The target was Replication factor A protein 3 from Asteraceae: MDTQNPAVLVNGDLLRNYVGTRVRTVIQVVRPDAGGLTGRSTDEKQIVVKGTLPSPLTTFVEVIGVADTAQSIRAEIVTNFGDAFDTNNFNQLCQLANGDYRHLFI

The starting antibody Fv, numbered sequentially along each chain, was: VH: EVQLVQSGAEVKKPGSSVKVSCKASGGTLSQHFVSWVRQAPGQGLEWMGGIGASVGLINYAQKFQGRVTITADESTSTAYMELSSLRSEDTAVYYCARDSGKTTALEIWGQGTLVTVSS VL: NFMLTQPHSVSESPGKTVTISCTRSSGRLESYFLYWYQQRPGSAPTTVIYRGDKRPSGVPDRFSGSIDSSSNSASLTISGLKTEDEADYYCQSFTWQVFAIVFGGGTKLTVL

Predicted complex (target, then binder):
Amino acid sequence: MDTQNPAVLVNGDLLRNYVGTRVRTVIQVVRPDAGGLTGRSTDEKQIVVKGTLPSPLTTFVEVIGVADTAQSIRAEIVTNFGDAFDTNNFNQLCQLANGDYRHLFI
Amino acid sequence: EVQLVQSGAEVKKPGSSVKVSCKASGGTLSQHFVSWVRQAPGQGLEWMGGIGASVGLINYAQKFQGRVTITADESTSTAYMELSSLRSEDTAVYYCARDSGKTTALEIWGQGTLVTVSS
Amino acid sequence: NFMLTQPHSVSESPGKTVTISCTRSSGRLESYFLYWYQQRPGSAPTTVIYRGDKRPSGVPDRFSGSIDSSSNSASLTISGLKTEDEADYYCQSFTWQVFAIVFGGGTKLTVL
């Protein structure tokens, strides 16, 4: 794995631009499902995450994986981020990382 | 070549505030994240907070939340850090630092501003 | 949310090799967000390693960086030590989810 090229930082709105690409995002867990979880992105989109989950889950998880569709991620790594997370700040970071400041994250 | 030029040394009394400026010369603060880092005598580097002015992103280290205010004026390419309710342990050199435009590393550093808090 | 722990000091003779460690307390240490700074007395820090193992232009190749995933730590290695290498060294990473910067406590290198 090339550790020098980070996964693209996305929220739910941005996910559609990166289908087939490795992404990194934060998901609020709504419920675990067979083979993964259903959750809510930081900008309130429903996202299905498929893959191995930490046990027990916290309310927020980081997901690194390949975007399968505009609403789903095949997870490579899922990491607990605790039960409080600043979703508005994360949405701003996503805009920064995909806009004017993209050069700092690629 | 970009340089960060900071305001001069200050002597302050406990309970007062200080505002340090950081002007980019030969460059801009647009599309960059500017950090403020302090260093007390004989101590290590301590990140205070930073600003991505183009998108209105401001973050503060938890230790300084409520006492620090970081602002920027893109038209003058100047960032500011204000620290209030000063105490003697706030005596330090205060640096501003900016990324080079290639990575998130703090590659361009101001000369530092010594702030001395004494009665 | 995390700490970067460095030894307080290290010392070694000119011409020898020294390694300075940097251990992350929680969460995965990622090479892409790991940096090393050198600070000489009275001066601002300068970058000697970026993205875990890369050298900026002008930094001698006797400076190298590495990551050990099993110990969740990074190392700065300085070979062929010179008296001019006597300085403080800081590792630095950041928490991308809130864009916050974390410095290690710093390591004083003495060249005897």
């Amino acid at each position: 794995m090339d550790t020098q090229n980070p996964a693209v930082l996305v929220n739910g709105d941005l996910l559609r631009n990166y289908v087939g690409t490795r992404v990194r995002t934060v998901i609020q867990v709504v419920r675990p499902d067979a083979g993964g979880l259903t959750g809510r992105s930081t900008d309130e989109k429903q996202i299905v995450v498929k893959g191995t989950l930490p046990s027990p889950l916290t309310t927020f998880v980081e997901v690194i994986g390949v975007a399968d569709t505009a609403q789903s991620i095949r997870a490579e790594i899922v990491t607990n981020f605790g039960d409080a997370f600043d979703t508005n700040n994360f949405n701003q970071l996503c805009q920064l990382a995909n806009g004017d400041y993209r050069h700092l994250f690629i | 070549e970009v340089q960060l030029v900071q305001s001069g040394a200050e002597v302050k009394k406990p309970g007062s505030s200080v505002k340090v400026s950081c002007k980019a010369s030969g460059g801009t603060l647009s599309q960059h994240f500017v950090s403020w880092v302090r260093q007390a005598p004989g101590q290590g580097l301590e990140w205070m907070g930073g600003i991505g002015a183009s998108v209105g992103l401001i973050n503060y280290a938890q230790k300084f939340q409520g006492r620090v205010t970081i602002t920027a004026d893109e038209s003058t390419s100047t960032a500011y850090m204000e620290l209030s309710s000063l105490r003697s342990e706030d005596t330090a050199v205060y640096y501003c630092a900016r990324d080079s435009g290639k990575t998130t590393a703090l590659e361009i550093w101001g000369q530092g501003t010594l702030v001395t808090v004494s009665s | 949310n995390f700490m970067l722990t460095q030894p307080h000091s290290v010392s070694e003779s000119p011409g020898k090799t020294v390694t300075i460690s940097c251990t992350r307390s929680s969460g995965r240490l990622e090479s892409y967000f790991l940096y090393w700074y050198q600070q000489r007395p009275g001066s601002a820090p300068t970058t000697v390693i970026y993205r875990g193992d890369k050298r900026p232009s002008g930094v001698p190749d006797r400076f190298s960086g590495s990551i050990d995933s099993s110990s969740n730590s990074a190392s700065l290695t300085i070979s062929g030590l010179k008296t001019e290498d006597e300085a403080d060294y800081y590792c630095q990473s950041f928490t991308w989810q809130v864009f916050a910067i974390v410095f290690g406590g710093g390591t004083k290198l003495t060249v005897l």

Every gain, loss or lack of change described here, like every structure, was computed rather than measured.

## Step 1: L:W96H/L:F99Y

The light-chain edits L:W96H/L:F99Y, in CDR-L3, were predicted to be harmful. Neither the start nor the variant could be placed reliably on the target, so contacts offered no explanation. The start remained the running best.

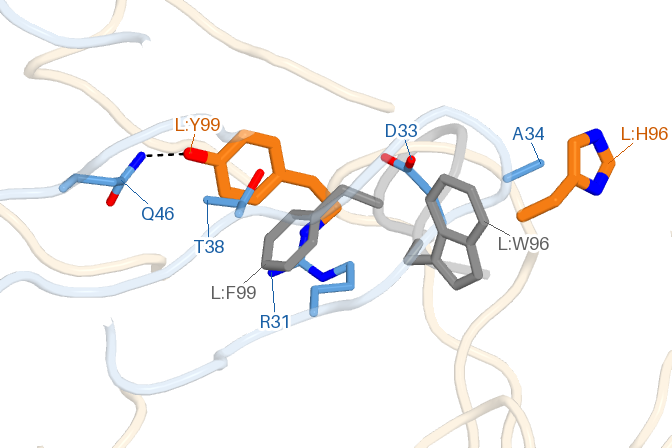
L:W96H/L:F99Y near target R31, D33 and Q46, with the old binder overlaid on the new pose (old side chains gray, new orange, target blue). The close-ups each come from a single predicted structure, whose polar contacts are dashed; the text counts only contacts that most of the models share.

## Step 2: H:Q31W/H:F33N

The heavy-chain edits H:Q31W/H:F33N, in CDR-H1, had a negative predicted effect. The binding geometry was again uncertain, leaving the cause unknown, and the pair was dropped.

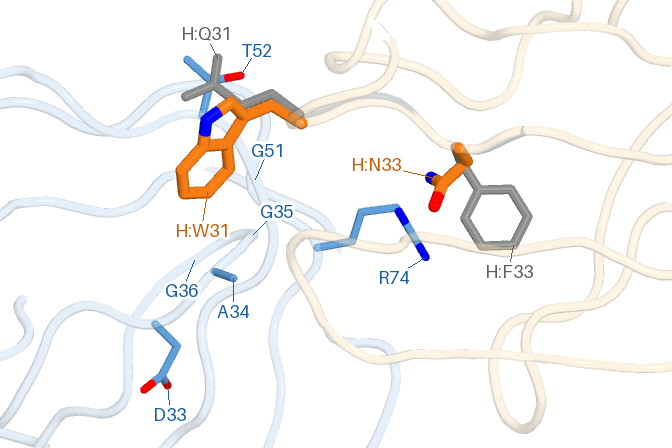
H:Q31W/H:F33N near target D33, T52 and R74, with the old binder overlaid on the new pose.

## Step 3: L:E30M

L:E30M, in CDR-L1, was predicted to be neutral. It exchanged a negative charge for a flexible nonpolar side chain, but no dependable pose emerged, and the start was retained.

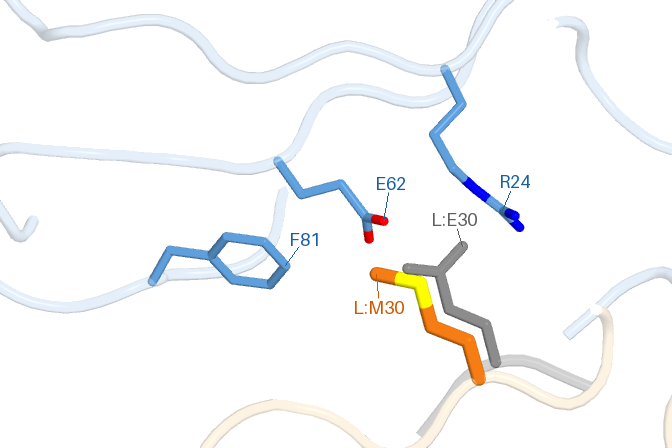
L:E30M near target R24, E62 and F81, with the old binder overlaid on the new pose.

## Step 4: H:Q31K/L:W96I

H:Q31K/L:W96I, in CDR-H1 and CDR-L3, was predicted to stabilize the complex and became the running best. A well-defined pose now appeared. H:K31 lay against target D100 and made backbone hydrogen bonds to target Y101 and H103, while L:I96 nestled against target L9, R24 and L93.

Lysine plausibly suited its acidic neighbor, and isoleucine may have fitted where tryptophan was too bulky. Because the edits came together, neither could take the credit alone.

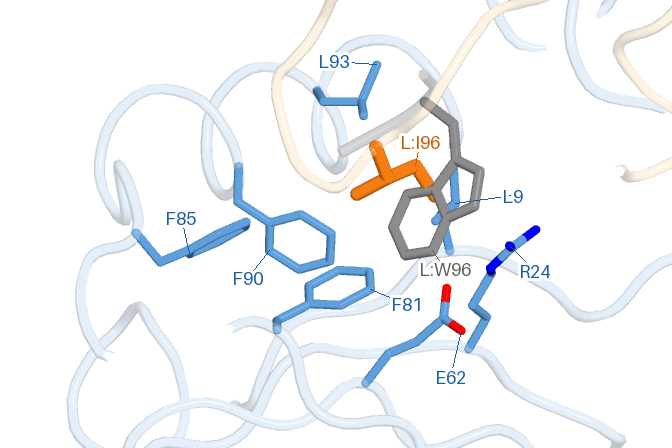
L:W96I among target L9, R24, F90 and L93.

## Step 5: H:G56A/L:S31N

H:G56A/L:S31N was predicted to destabilize the complex strongly and was rejected. Beforehand, H:G56 in CDR-H2 only grazed target Q92, and L:S31 in CDR-L1 only grazed target T3. Afterward, the pose was no longer reliable. Such faint contacts did not explain the loss, though one loop may have needed a small residue or a backbone shape that glycine allows.

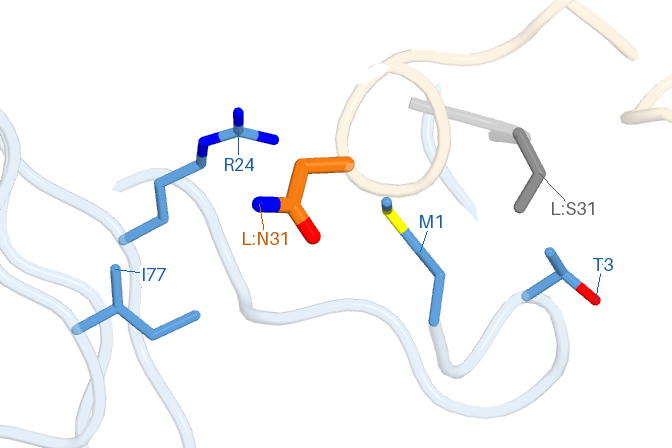
L:S31N near target M1, T3 and R24, with the variant overlaid on the earlier pose.

## Step 6: L:T95E/L:Q97I

The predicted effect of L:T95E/L:Q97I, in CDR-L3, was strongly positive, and both edits were carried forward. L:Q97 had touched target F81 and hydrogen-bonded to its backbone. L:I97 gave up that bond but reached across target R24, V26, E62, F81, F85 and F90. L:T95 had lacked a consistent partner, whereas L:E95 met target F81, at the price of approaching the similarly charged target E62. Elsewhere, H:D99 gained packing against target H103, and H:T104 lost target L104.

Covering a largely hydrophobic patch with isoleucine seemed a likely source of the gain, although neither edit was tested alone.

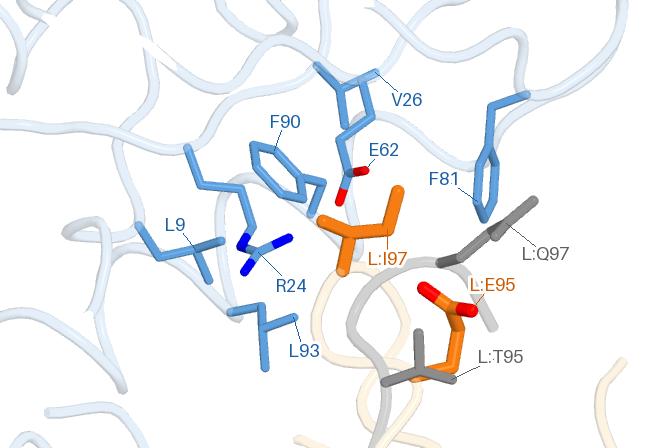
L:T95E/L:Q97I near target V26, E62, F81 and F90, with the old binder overlaid on the new pose.

## Step 7: H:F33I/L:E95D

H:F33I/L:E95D was predicted to be harmful and was not kept. In CDR-H1, H:I33 preserved the phenylalanine's contact with target L104 and added target Y101. In CDR-L3, the shorter L:D95 no longer approached target E62 but also lost target F81. Among several other shifts, H:K31 lost its salt bridge to target D100. The losses may have outweighed the new contacts, but either edit could have been responsible.

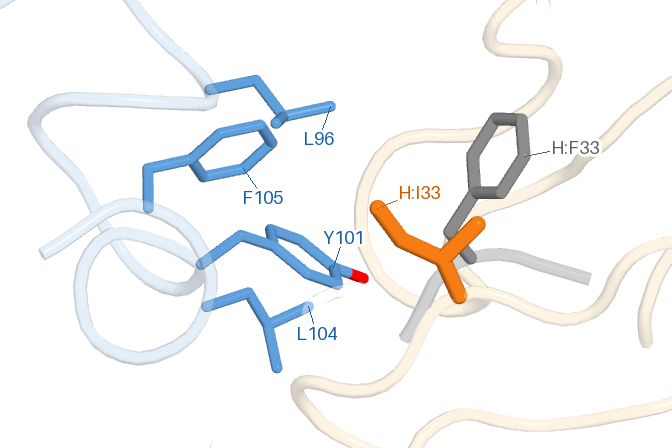
H:F33I beside target L96, Y101, L104 and F105.

## Step 8: H:D99L

H:D99L, in CDR-H3, had a large negative predicted effect, so the aspartate stayed. H:D99 had hydrogen-bonded to target H103 and rested against both it and target L104. Leucine instead met target Y101, through packing and a backbone hydrogen bond, and contacts in the other heavy-chain loops rearranged. This single edit suggested that the site preferred a short polar side chain to a larger nonpolar one.

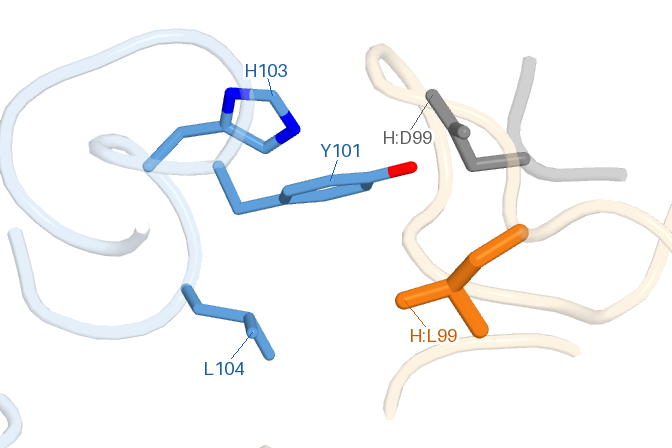
H:D99L beside target Y101, H103 and L104.

## Step 9: H:G52D/L:I96L

H:G52D/L:I96L was predicted to be very harmful and was discarded. H:G52, in CDR-H2, had just brushed target Y101, and L:I96 had leaned on target R24 and F105. The variant had no trustworthy pose. Burying a charge beside an aromatic ring could have been costly, as could altering the branching at L:96, but the two could not be separated.

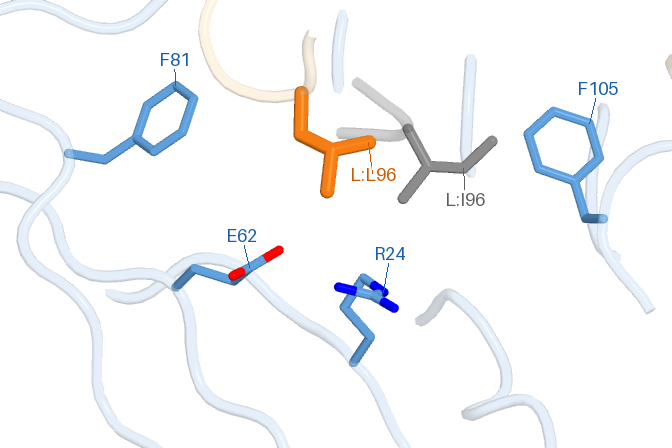
L:I96L near target R24, F81 and F105, with the variant overlaid on the earlier pose.

## Step 10: H:H32Y/L:R28I

H:H32Y/L:R28I was predicted to be harmless but no improvement, and the running best stood. In CDR-H1, H:Y32 kept the backbone hydrogen bond to target Y101. In CDR-L1, L:I28 retained target I77, added target M1 and removed a positive charge near target R22 and R24. Any relief from repulsion may have been offset by the loss of the salt bridge between H:K31 and target D100.

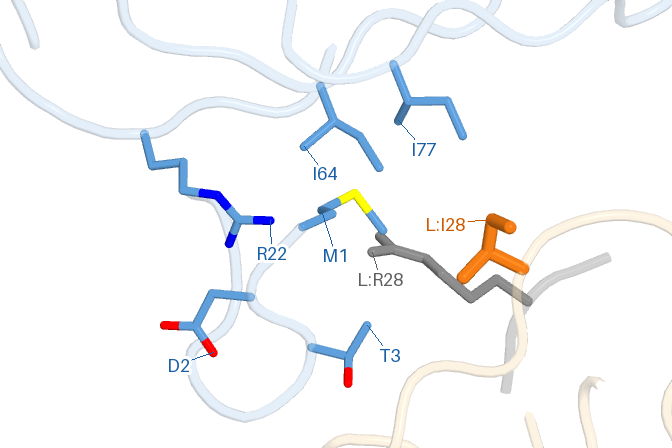
L:R28I near target M1, R22 and I77.

## Step 11: L:Y32I

L:Y32I, in CDR-L1, left predicted stability about the same and was not adopted. The tyrosine had contacted target P6, F105 and I106, with hydrogen bonds to the backbone of target T3 and I106. Isoleucine merely skimmed target T3. Either the tyrosine's contacts contributed little, or gains elsewhere, such as H:T104 meeting target L104, compensated.

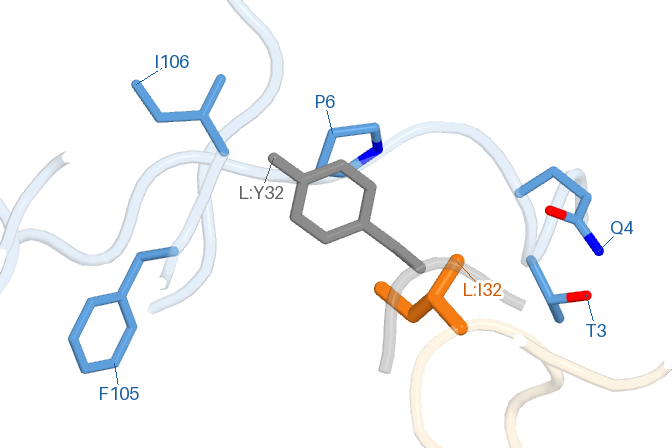
L:Y32I near target T3, P6, F105 and I106.

## Step 12: H:G52I

H:G52I, in CDR-H2, was predicted to be helpful and gave a new running best. Where glycine had hardly reached target Y101, isoleucine pressed against both Y101 and L104. H:K31 also gained packing against target Y101 and a backbone hydrogen bond to target H103.

Filling a gap beside these hydrophobic side chains probably outweighed the hydrogen bonds lost by H:H32 and H:D99. The bond from H:D99 to target H103 thus appeared dispensable here, so its loss may not have been the whole story in step 8.

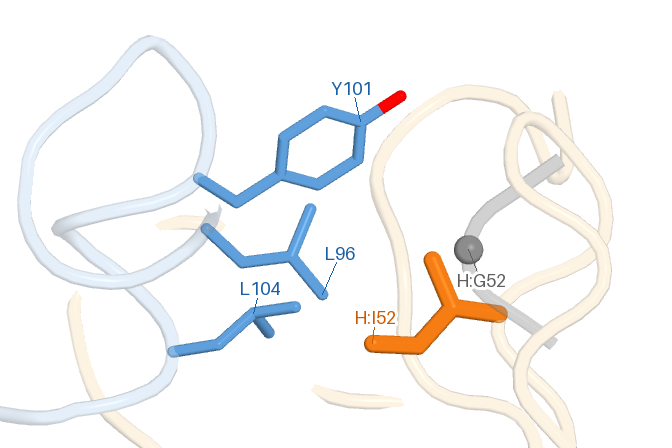
H:G52I beside target L96, Y101 and L104.

## Step 13: H:F33T/L:Y32R

H:F33T/L:Y32R was predicted to destabilize the complex and was set aside. H:T33 still touched target L104, and L:R32 still touched target P6. The arginine added hydrogen bonds to the backbone of target A7 and F105 but brought its charge close to target R24, while H:T104 lost target F105. Repulsion, removal of the aromatic ring at H:33, or both could have caused the decline.

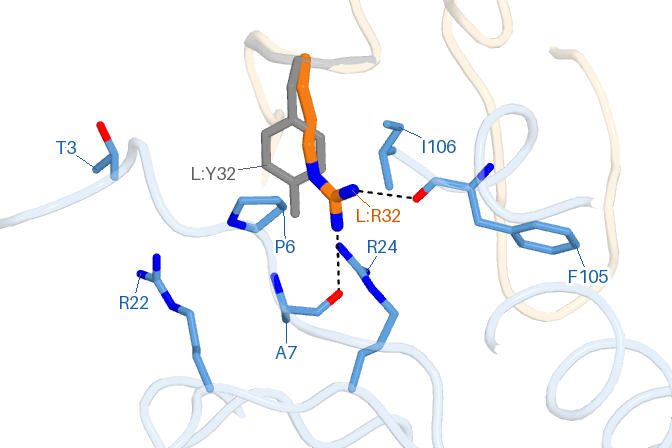
L:Y32R near target P6, A7, R24 and F105.

## Step 14: H:S54L/L:Y32M

For H:S54L/L:Y32M, the predicted effect was negative, leaving the running best unchanged. H:S54, in CDR-H2, had hydrogen-bonded to target Y101, which leucine scarcely reached. L:M32 kept target P6 and added target I106, while H:T104 again lost target F105. Since L:32 had tolerated isoleucine earlier, the missing serine hydroxyl was the likelier cause, though this was not isolated.

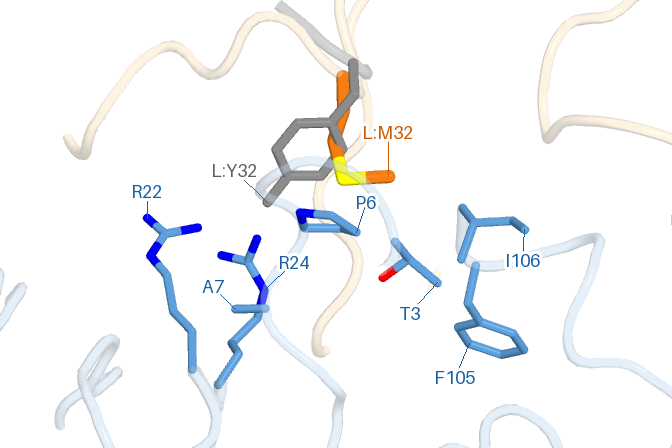
L:Y32M near target P6, F105 and I106.

## Step 15: H:V55Y/L:I97R

H:V55Y/L:I97R was predicted to destabilize the complex severely and was rejected. In CDR-H2, H:Y55 kept the valine's contacts with target L96 and Y101 and added target Q92. L:R97 held on to target F81 and F85 but lost R24, V26, E62 and F90. Other binder residues lost contacts with target L93 and F105. A long, charged side chain probably suited the hydrophobic patch poorly, although the bulkier tyrosine may also have disturbed the fit.

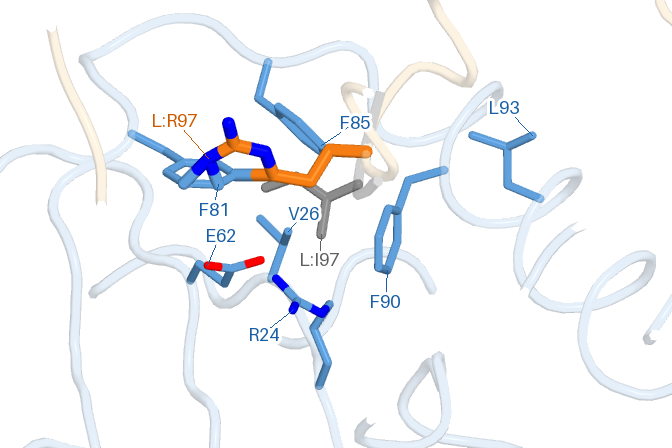
L:I97R among target R24, V26, F81, F85 and F90.

## The overall best and what the target favored

The best design came from step 12 and carried H:Q31K/H:G52I/L:T95E/L:W96I/L:Q97I. It had a confidently modelled interface and was predicted to form a far more stable complex than the start.

Its sequence was: VH: EVQLVQSGAEVKKPGSSVKVSCKASGGTLSKHFVSWVRQAPGQGLEWMGGIIASVGLINYAQKFQGRVTITADESTSTAYMELSSLRSEDTAVYYCARDSGKTTALEIWGQGTLVTVSS VL: NFMLTQPHSVSESPGKTVTISCTRSSGRLESYFLYWYQQRPGSAPTTVIYRGDKRPSGVPDRFSGSIDSSSNSASLTISGLKTEDEADYYCQSFEIIVFAIVFGGGTKLTVL

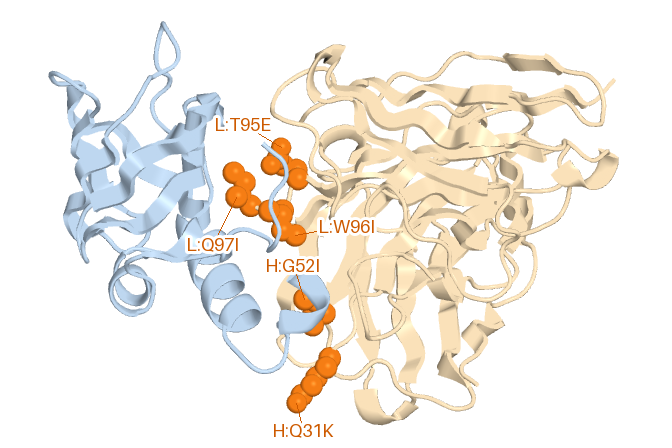
The final complex, with the target pale blue, the binder pale orange and side chains that differ from the start as orange spheres.

The predictions favored hydrophobic coverage of two target regions. In the first, CDR-L3 placed isoleucine at L:97 against target V26, F81, F85 and F90, supported by L:V98, while L:I96 and L:F99 extended the contact to target F105. In the second, isoleucine at H:52 covered target Y101 and L104, flanked by H:F33 and H:V55.

Around these regions, the predictions favored well-matched polar residues: lysine at H:31 for target D100, serine at H:54 for target Y101, and aspartate over leucine at H:99. L:E30 paired with target R24, and glutamate at L:95 was accommodated despite nearby target E62. L:28, L:32 and H:32 tolerated some change without benefit.

The clearest edit to avoid was leucine at H:99. On the weaker evidence of paired edits, the predictions also disfavored charges at H:52 or L:97, arginine at L:32, smaller residues at H:33, loss of the hydroxyl at H:54, and larger residues at H:56 and L:31.